Client: The target is a DOMON-like domain-containing protein from Zoogloea.

Target sequence: MPASADLPLLCHPDSPEPAVRALAVGARVLPDGGLALVWRLAGDLAALRIPSAATALPPERLWAHTCFEAFVGTPDGAAYREFNFSPNGQWMRFDFSGYRERVESPVLPAPQITLHCAGDVLELAVRLGAEQLPPGELCVGLTAVVESAGGRHSYWSLRHPAGQPDFHHREGFALALRVPTP

Starting minibinder: GIRTKDGQDADVEIHREPDRNGDGDLLVLRIVVKKPGSPDIYFVWIHPDQIAALGADDDADLDRRAAALARRNLRESAEDRGDDELADALAEN

Modelled complex:
């Protein structure tokens, strides 16, 4: 099975970040129904603020710093799940019954997280088990927040449907995937 | 440790740290593969539920089992990143 082609993330024009040369995500549905995601960030990493394994962040606010994110919904429903992944290895999961209407999340296993650093490239690889995903057709948003060393934030997404950055907007869940039904 | 197919071991550090997503500790493995130019540096996180599943008898056994799990996780990430050379180097014997 060839690797999936990387999907470029677009920087929202209100907050350009020239230190990022490229930001893209590979996504692949695994044979067991899980999902493999790889964010690739290339650029002048010294000009960015990248949380390290030694830095603890509040789990509810990983997005206040450089953070890679996935939003998983279905074509027929309003519900969706948000995943946040910090390059420091922390992660968080939020469930929503509708636009920003948070509900309690079930207890589920931690994702598999690996970070690769080489030269001016940082790659965050995540595997989500099938238990993290609804069966069948998915609509997936793939995003990132990138914090500069100066504390500015830029917002990256497959698609920016609104004039302001809004990762929860369903029209931004632009990747269609099919998870095998059990 | 983790060994490449050319016989060179990677430098591996295993750190036990509090899990900030819940109760208990996680392990973070920092793996350095030296290369001409910049080294490749990998971090692999093993979370509390995964640690419990290892079923280790003592700290030395935990380190061995964690390294084996990290090797498998690193191979899978290499597959997902399309790094066929590394994925082949980490294939199970």
């Amino acid at each position: 099975m060839p690797a999936s082609a990387d999907l470029p993330l677009l920087c929202h024009p209100d907050s350009p970040e020239p230190a990022v040369r490229a930001l893209a995500v590979g996504a692949r549905v695994l044979p067991d129904g899980g999902l493999a995601l790889v964010w690739r960030l290339a650029g002048d990493l010294a000009a960015l603020r990248i949380p390290s394994a030694a830095t603890a962040l509040p789990p509810e606010r990983l997005w206040a710093h450089t953070c890679f994110e996935a939003f998983v919904g279905t074509p027929d429903g309003a519900a969706y799940r948000e995943f946040n992944f910090s390059p420091n290895g922390q992660w968080m999961r939020f469930d929503f019954s509708g636009y920003r209407e948070r509900v309690e999340s079930p207890v589920l296993p931690a994702p598999q997280i690996t970070l690769h650093c080489a030269g001016d490239v940082l790659e965050l690889a995540v595997r989500l088990g099938a238990e993290q995903l609804p069966p069948g057709e998915l609509c997936v948003g793939l995003t990132a927040v990138v914090e500069s060393a100066g504390g500015r934030h830029s917002y990256w997404s497959l698609r920016h449907p609104a004039g302001q950055p809004d990762f929860h907007h369903r029209e931004g869940f632009a990747l269609a995937l099919r998870v095998p039904t059990p | 440790g983790i060994r490449t197919k050319d016989g060179q071991d990677a430098d591996v550090e295993i750190h036990r740290e509090p899990d900030r997503n819940g109760d208990g500790d996680l392990l973070v493995l920092r793996i350095v593969v030296k290369k001409p130019g910049s080294p490749d540096i990998y971090f692999v996180w093993i979370h509390p539920d995964q640690i419990a599943a290892l079923g280790a008898d003592d700290d030395a056994d935990l380190d061995r089992r964690a390294a084996a799990l990290a090797r498998r996780n690193l191979r899978e990430s290499a597959e997902d990143r399309g790094d066929d050379e590394l994925a082949d180097a980490l294939a199970e014997n």

Consultant: All structures and binding effects discussed here are computational predictions, not measurements.

Client: What does R20V do in the binder?

Consultant: Predicted affinity stays about level. The loop arginine rests against the target's A56 and Q90; valine keeps Q90 and trades A56 for P59. The positive charge seems dispensable, and the starting sequence remains the working design.

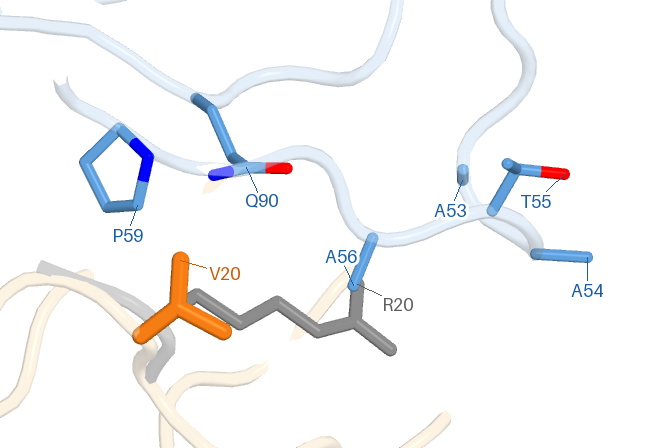
R20V near target A56, P59 and Q90, with the old side chain gray, the new one orange and target residues blue. These views use one predicted model apiece and draw its polar contacts as dashes; the text counts only contacts that most of the models share.

Client: And E76D, in the binder's second helix?

Consultant: It scores about the same and is not adopted. Aspartate is shorter than glutamate but still acidic, preserving the hydrogen bond to target Q112 and the salt bridge with target R127.

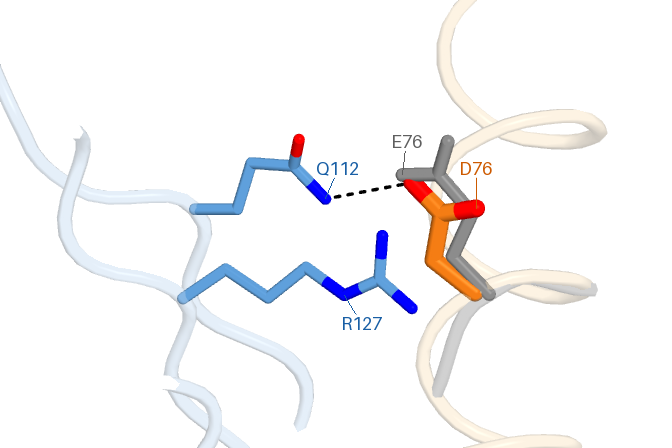
E76D beside target Q112 and R127.

Client: What about I41V with S77N?

Consultant: The modelled interaction gets weaker. In the binder's third strand, valine retains isoleucine's backbone pairing with target C117. In the second helix, N77 hydrogen-bonds to target T114, which serine simply touched. However, the binder's D40 and E76 lose hydrogen bonds to target H116 and Q112, and its E79 loses a salt bridge with target R127. The larger asparagine may shift the helix, but this pair cannot establish that.

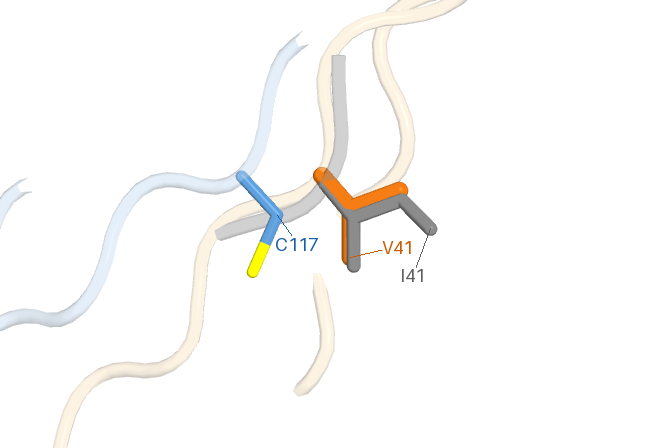
I41V next to target C117.

Client: How does R20E fare?

Consultant: Predicted affinity is essentially unchanged, so the working design keeps arginine. Glutamate lies against the same target residues, A56 and Q90, despite its opposite charge. As with valine, this suggests a loose contact that cares little about charge.

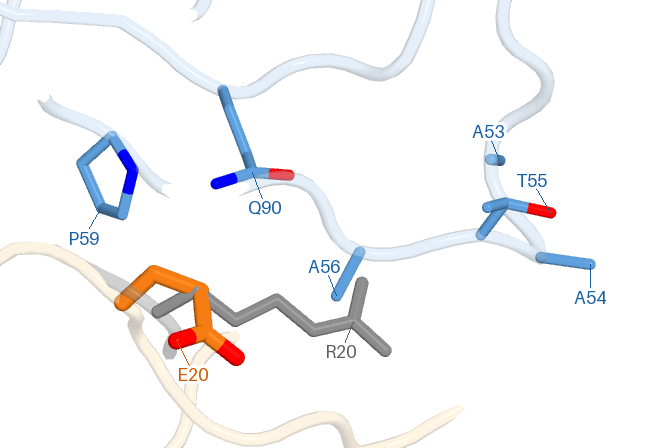
R20E near target A56 and Q90.

Client: Suppose N21V is combined with Y42W?

Consultant: That mutant scores below the working design. The binder's loop residue N21 hydrogen-bonds to the backbone of target W91; valine has no polar side-chain group and touches target P59 instead. In the third strand, tryptophan meets target H116 as tyrosine did. The binder's R20 also leaves target Q90, and its D40 loses the H116 bond. Losing the W91 bond is a plausible cost, though neither substitution is isolated.

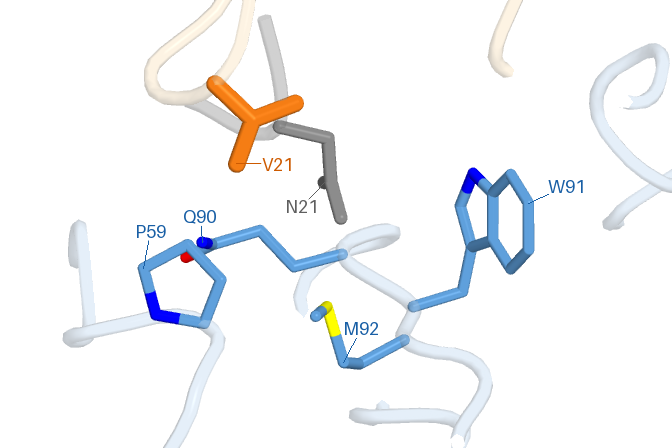
N21V among target P59, Q90 and W91.

Client: And F43Y with D80L?

Consultant: Predicted affinity falls. In the third strand, tyrosine preserves phenylalanine's contacts with target A53 and L115, including the backbone pairing. In the second helix, leucine touches target R28, A36 and V38 but cannot form aspartate's salt bridges with target R28 and R127. Binder contacts with target Q112 and the D40 bond to H116 also disappear. Removing an acid from between arginines is the likelier problem, although the tyrosine could contribute.

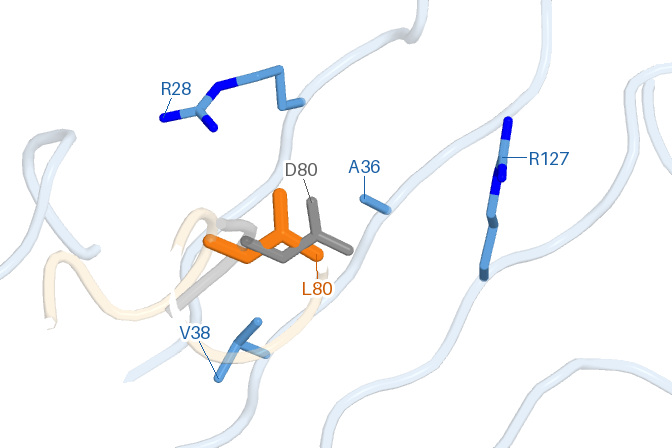
D80L with target R28, A36, V38 and R127.

Client: What happens with D40N and R81S?

Consultant: The modelled interaction holds steady, and neither is retained. Asparagine keeps the binder loop's hydrogen bond to target H116. In the second helix, serine gives up arginine's bond to H116 and salt bridge with target E123, while still touching target V38 and bonding through its backbone to target R40. The binder's Y42 gains a hydrogen bond to H116, which may compensate.

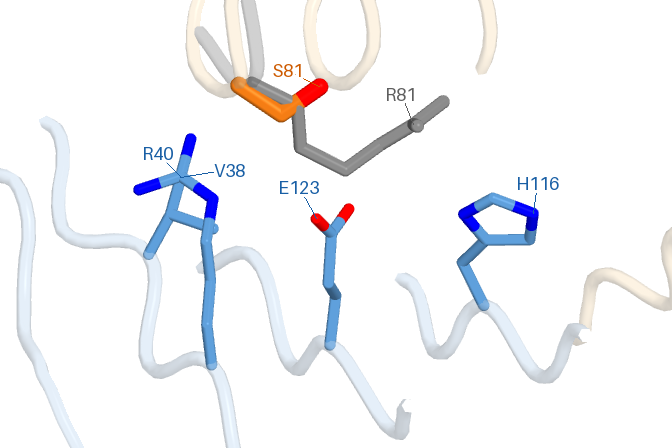
R81S with target V38, R40, H116 and E123.

Client: What about N21Q?

Consultant: It scores level with the working design, which stays as it is. The longer amide still bonds to the backbone of target W91 and also reaches P59, while the binder's R20 gains a bond to the backbone of target A53. These additions bring no clear predicted benefit.

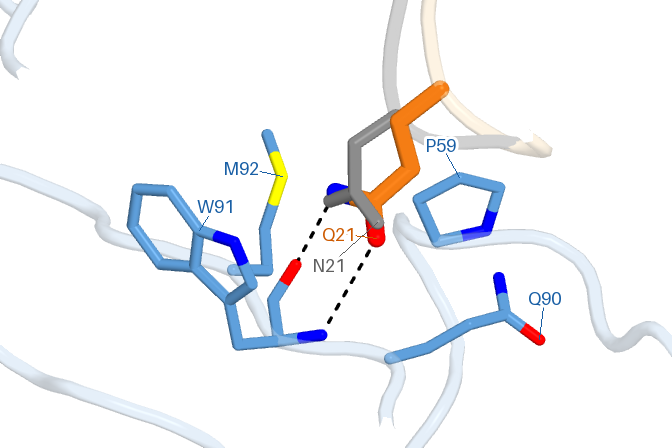
N21Q near target P59 and W91.

Client: And I41V alone?

Consultant: Predicted affinity hardly moves, and isoleucine stays. The pairing with target C117 uses the backbone, so either branched side chain serves. That points to S77N, alone or in combination, as the cause of the earlier pair's decline.

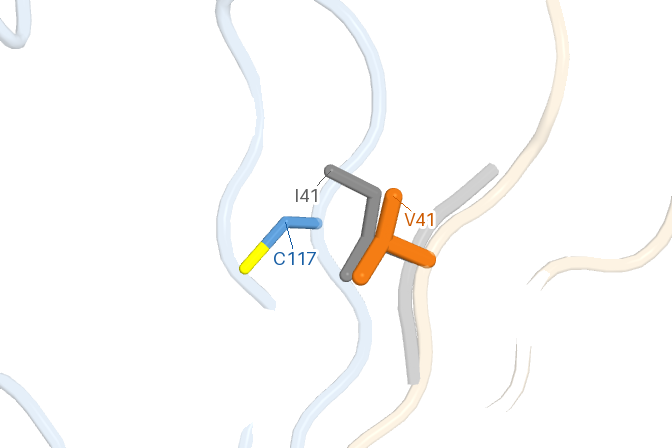
I41V beside target C117.

Client: How about E76V with R81W?

Consultant: The modelled interaction gets far weaker. Both sit in the second helix. Valine loses glutamate's bonds to target Q112 and R127 and only grazes A36, while tryptophan keeps none of arginine's contacts and makes no lasting new ones. The binder's E79 also loses its salt bridge with R127. Since serine was tolerated at 81 alongside D40N, I suspect tryptophan's bulk, the missing acid at 76, or both.

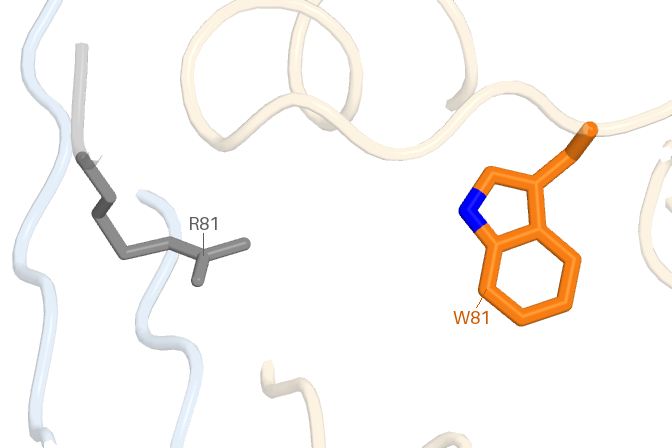
R81W, with the old binder laid onto the new pose and no target residue close enough to draw.

Client: What do V28L and Y42R do?

Consultant: Together they score below the working design. Leucine in the binder's second strand only brushes target A53, as valine did, and arginine in the third strand lies against target H116, as tyrosine did. The contacts don't explain the drop.

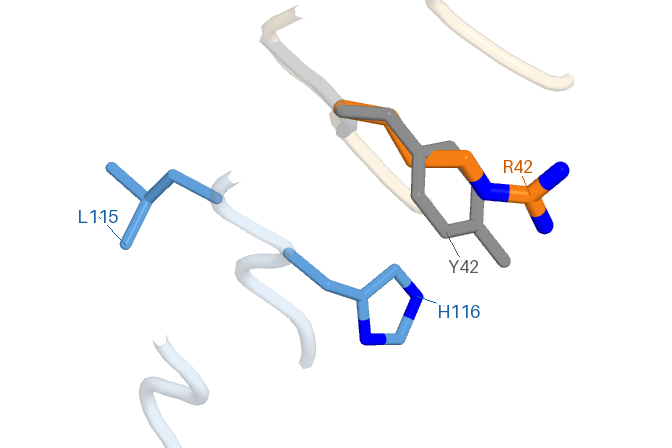
Y42R beside target L115 and H116.

Client: And E17S?

Consultant: There is no real change in predicted affinity, so it is left out. This glutamate in the binder's first strand scarcely reaches target A53, and serine makes no consistent contact. There was probably little to lose.

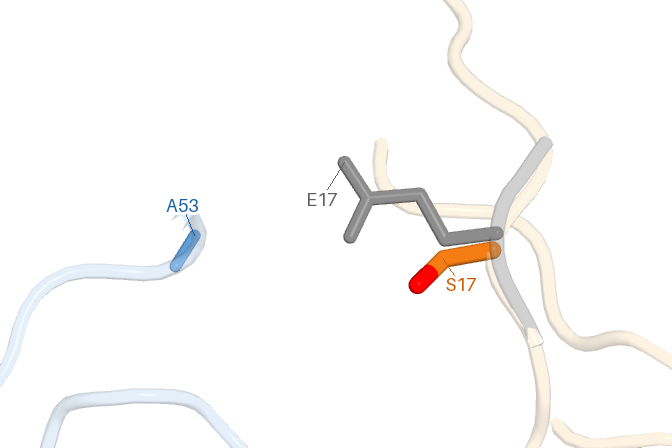
E17S near target A53.

Client: What about D40Y with R81A?

Consultant: Predicted affinity falls. Tyrosine in the binder's loop leans on target H116 and A118 but loses aspartate's hydrogen bond to H116. Alanine in the helix keeps the V38 and R40 contacts, losing those with H116 and E123. Unlike D40N with R81S, this mutant is left without hydrogen bonds to that histidine, which may account for the difference.

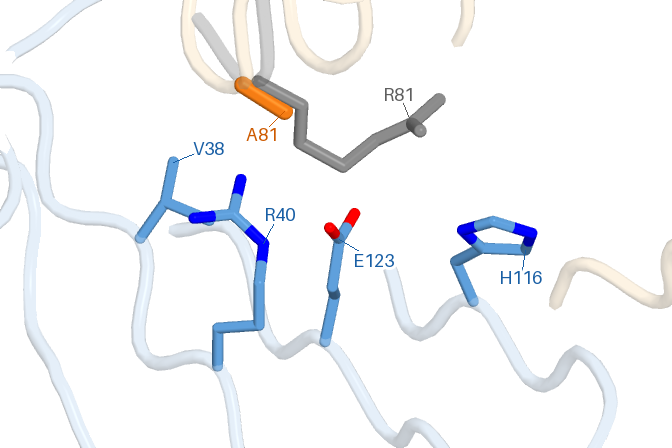
R81A with target V38, R40, H116 and E123.

Client: How does N21S do?

Consultant: The modelled interaction gets stronger, and this becomes the working design. Serine keeps the hydrogen bond to target W91's backbone and now also nestles against that residue. The binder's R20 gains a backbone bond to target Q90, its R30 replaces F43 against target A53, and its D49 meets target P109. Asparagine, glutamine and serine all make the W91 bond, so the smallest may simply let the loop settle closer.

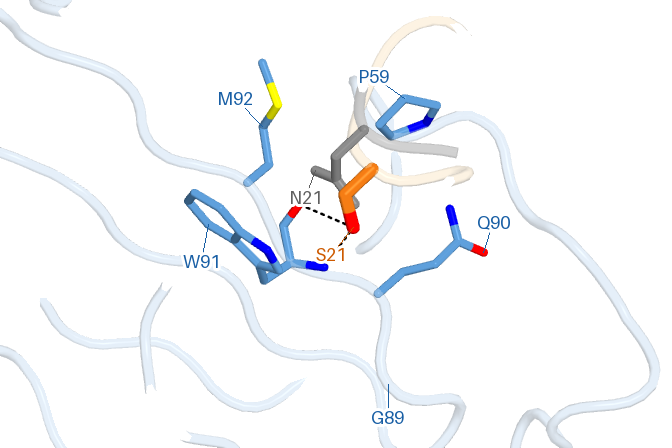
N21S among target P59, Q90 and W91.

Client: What if K35F and H47F are added to that?

Consultant: The mutant scores above the working design and replaces it, carrying N21S along. Binder loop position 35 has no persistent target contact as lysine or phenylalanine. At loop position 47, histidine touched only target A110, whereas phenylalanine fits against W91, A110 and I113, a nonpolar patch suited to an aromatic ring. The binder's Y42 also gains a bond to target H116, while its D49 leaves P109. H47F is the likelier contributor, but no mutant separates the two.

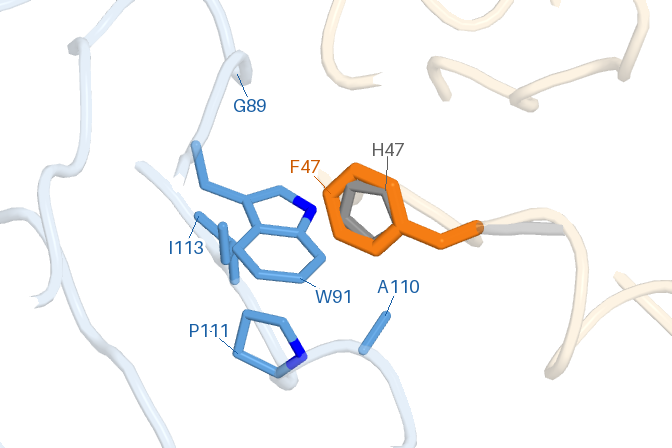
H47F among target W91, A110 and I113.

Client: And D49A with S77P?

Consultant: The modelled interaction gets weaker. In the binder's first helix, alanine loses aspartate's hydrogen bond to the backbone of target A110. In the second, proline touches target A125 rather than T114, and the binder's E79, D80 and R81 lose contacts with target R127, A36 and V38, respectively. Proline can distort a helix, so either substitution could be responsible.

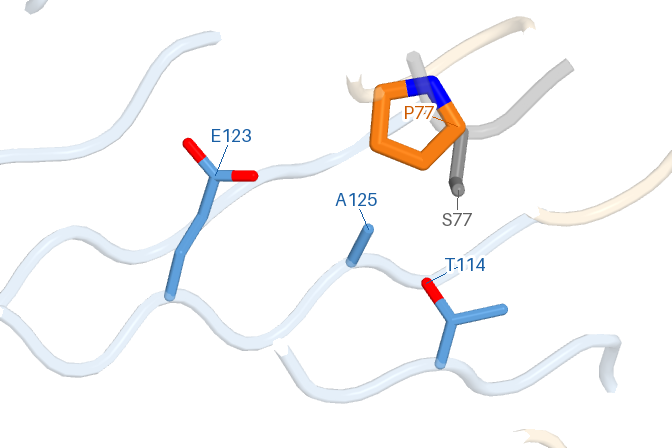
S77P near target T114, E123 and A125.

Client: What about D49L with L74I?

Consultant: Predicted affinity falls sharply, and the mutant has no reliably modelled placement on the target. Beforehand, D49 bonded to target A110, and L74, in the second helix, only skimmed T114. Leucine cannot supply that bond, and isoleucine suits helices less well than leucine, but without a trustworthy complex these explanations are guesses.

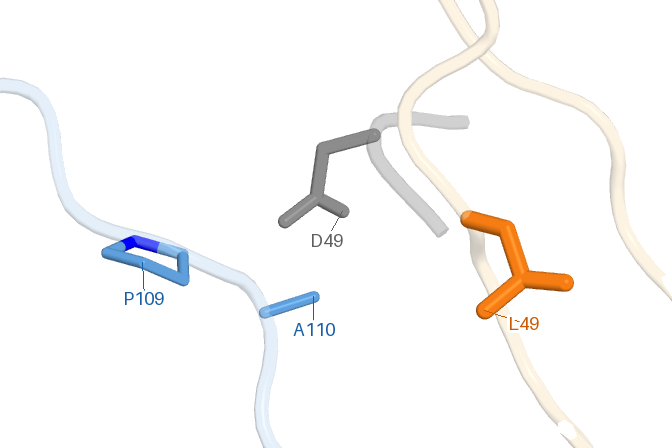
D49L near target P109 and A110, with the mutant laid onto the earlier design's pose.

Client: And Y42L?

Consultant: It scores about even with the working design, so tyrosine stays. Leucine still rests against target H116 but lacks tyrosine's hydrogen bond. Neither the ring nor its hydroxyl appears essential here.

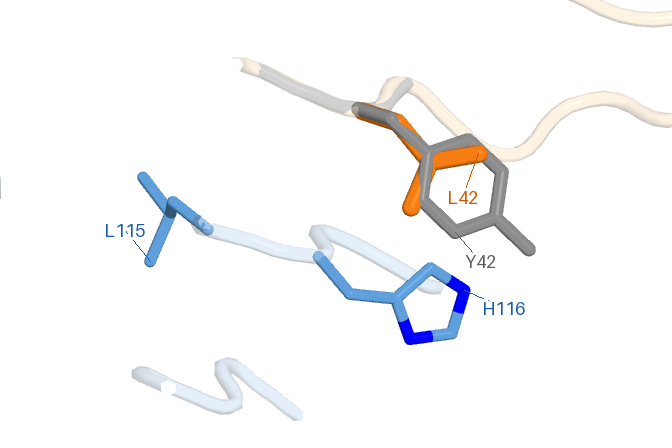
Y42L beside target L115 and H116.

Client: Which design comes out best overall?

Consultant: The one carrying N21S, K35F and H47F. It scores far above the start, and its interface is predicted with confidence.

Final sequence: GIRTKDGQDADVEIHREPDRSGDGDLLVLRIVVKFPGSPDIYFVWIFPDQIAALGADDDADLDRRAAALARRNLRESAEDRGDDELADALAEN

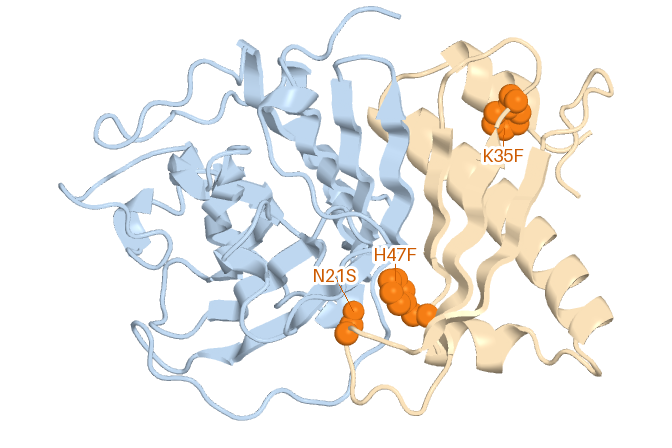
The final complex, with the target pale blue, the binder pale orange and side chains that differ from the start as orange spheres.

Client: So what does this target want from a binder?

Consultant: The predictions favor a strand whose backbone, at binder positions 41, 43 and 45, pairs with target C117, L115 and I113, with aromatic side chains at 43 and 45 covering the neighboring surface. Beside target W91, they favor a small hydrogen-bonding serine at binder position 21 and probably a phenylalanine at 47.

They also favor keeping the binder's acids at 76, 79 and 80 facing target R127 and R28, serine at 77, aspartate at 49, and a hydrogen-bond partner for target H116, such as aspartate or asparagine at 40. Binder positions 17 and 20 look permissive, and 42 accepts tyrosine or leucine.

Avoid nonpolar replacements at 21, 49, 76 and 80, asparagine or proline at 77, tryptophan at 81, and tryptophan or arginine at 42. All of those warnings come from paired substitutions, so the blame on any single one remains an inference.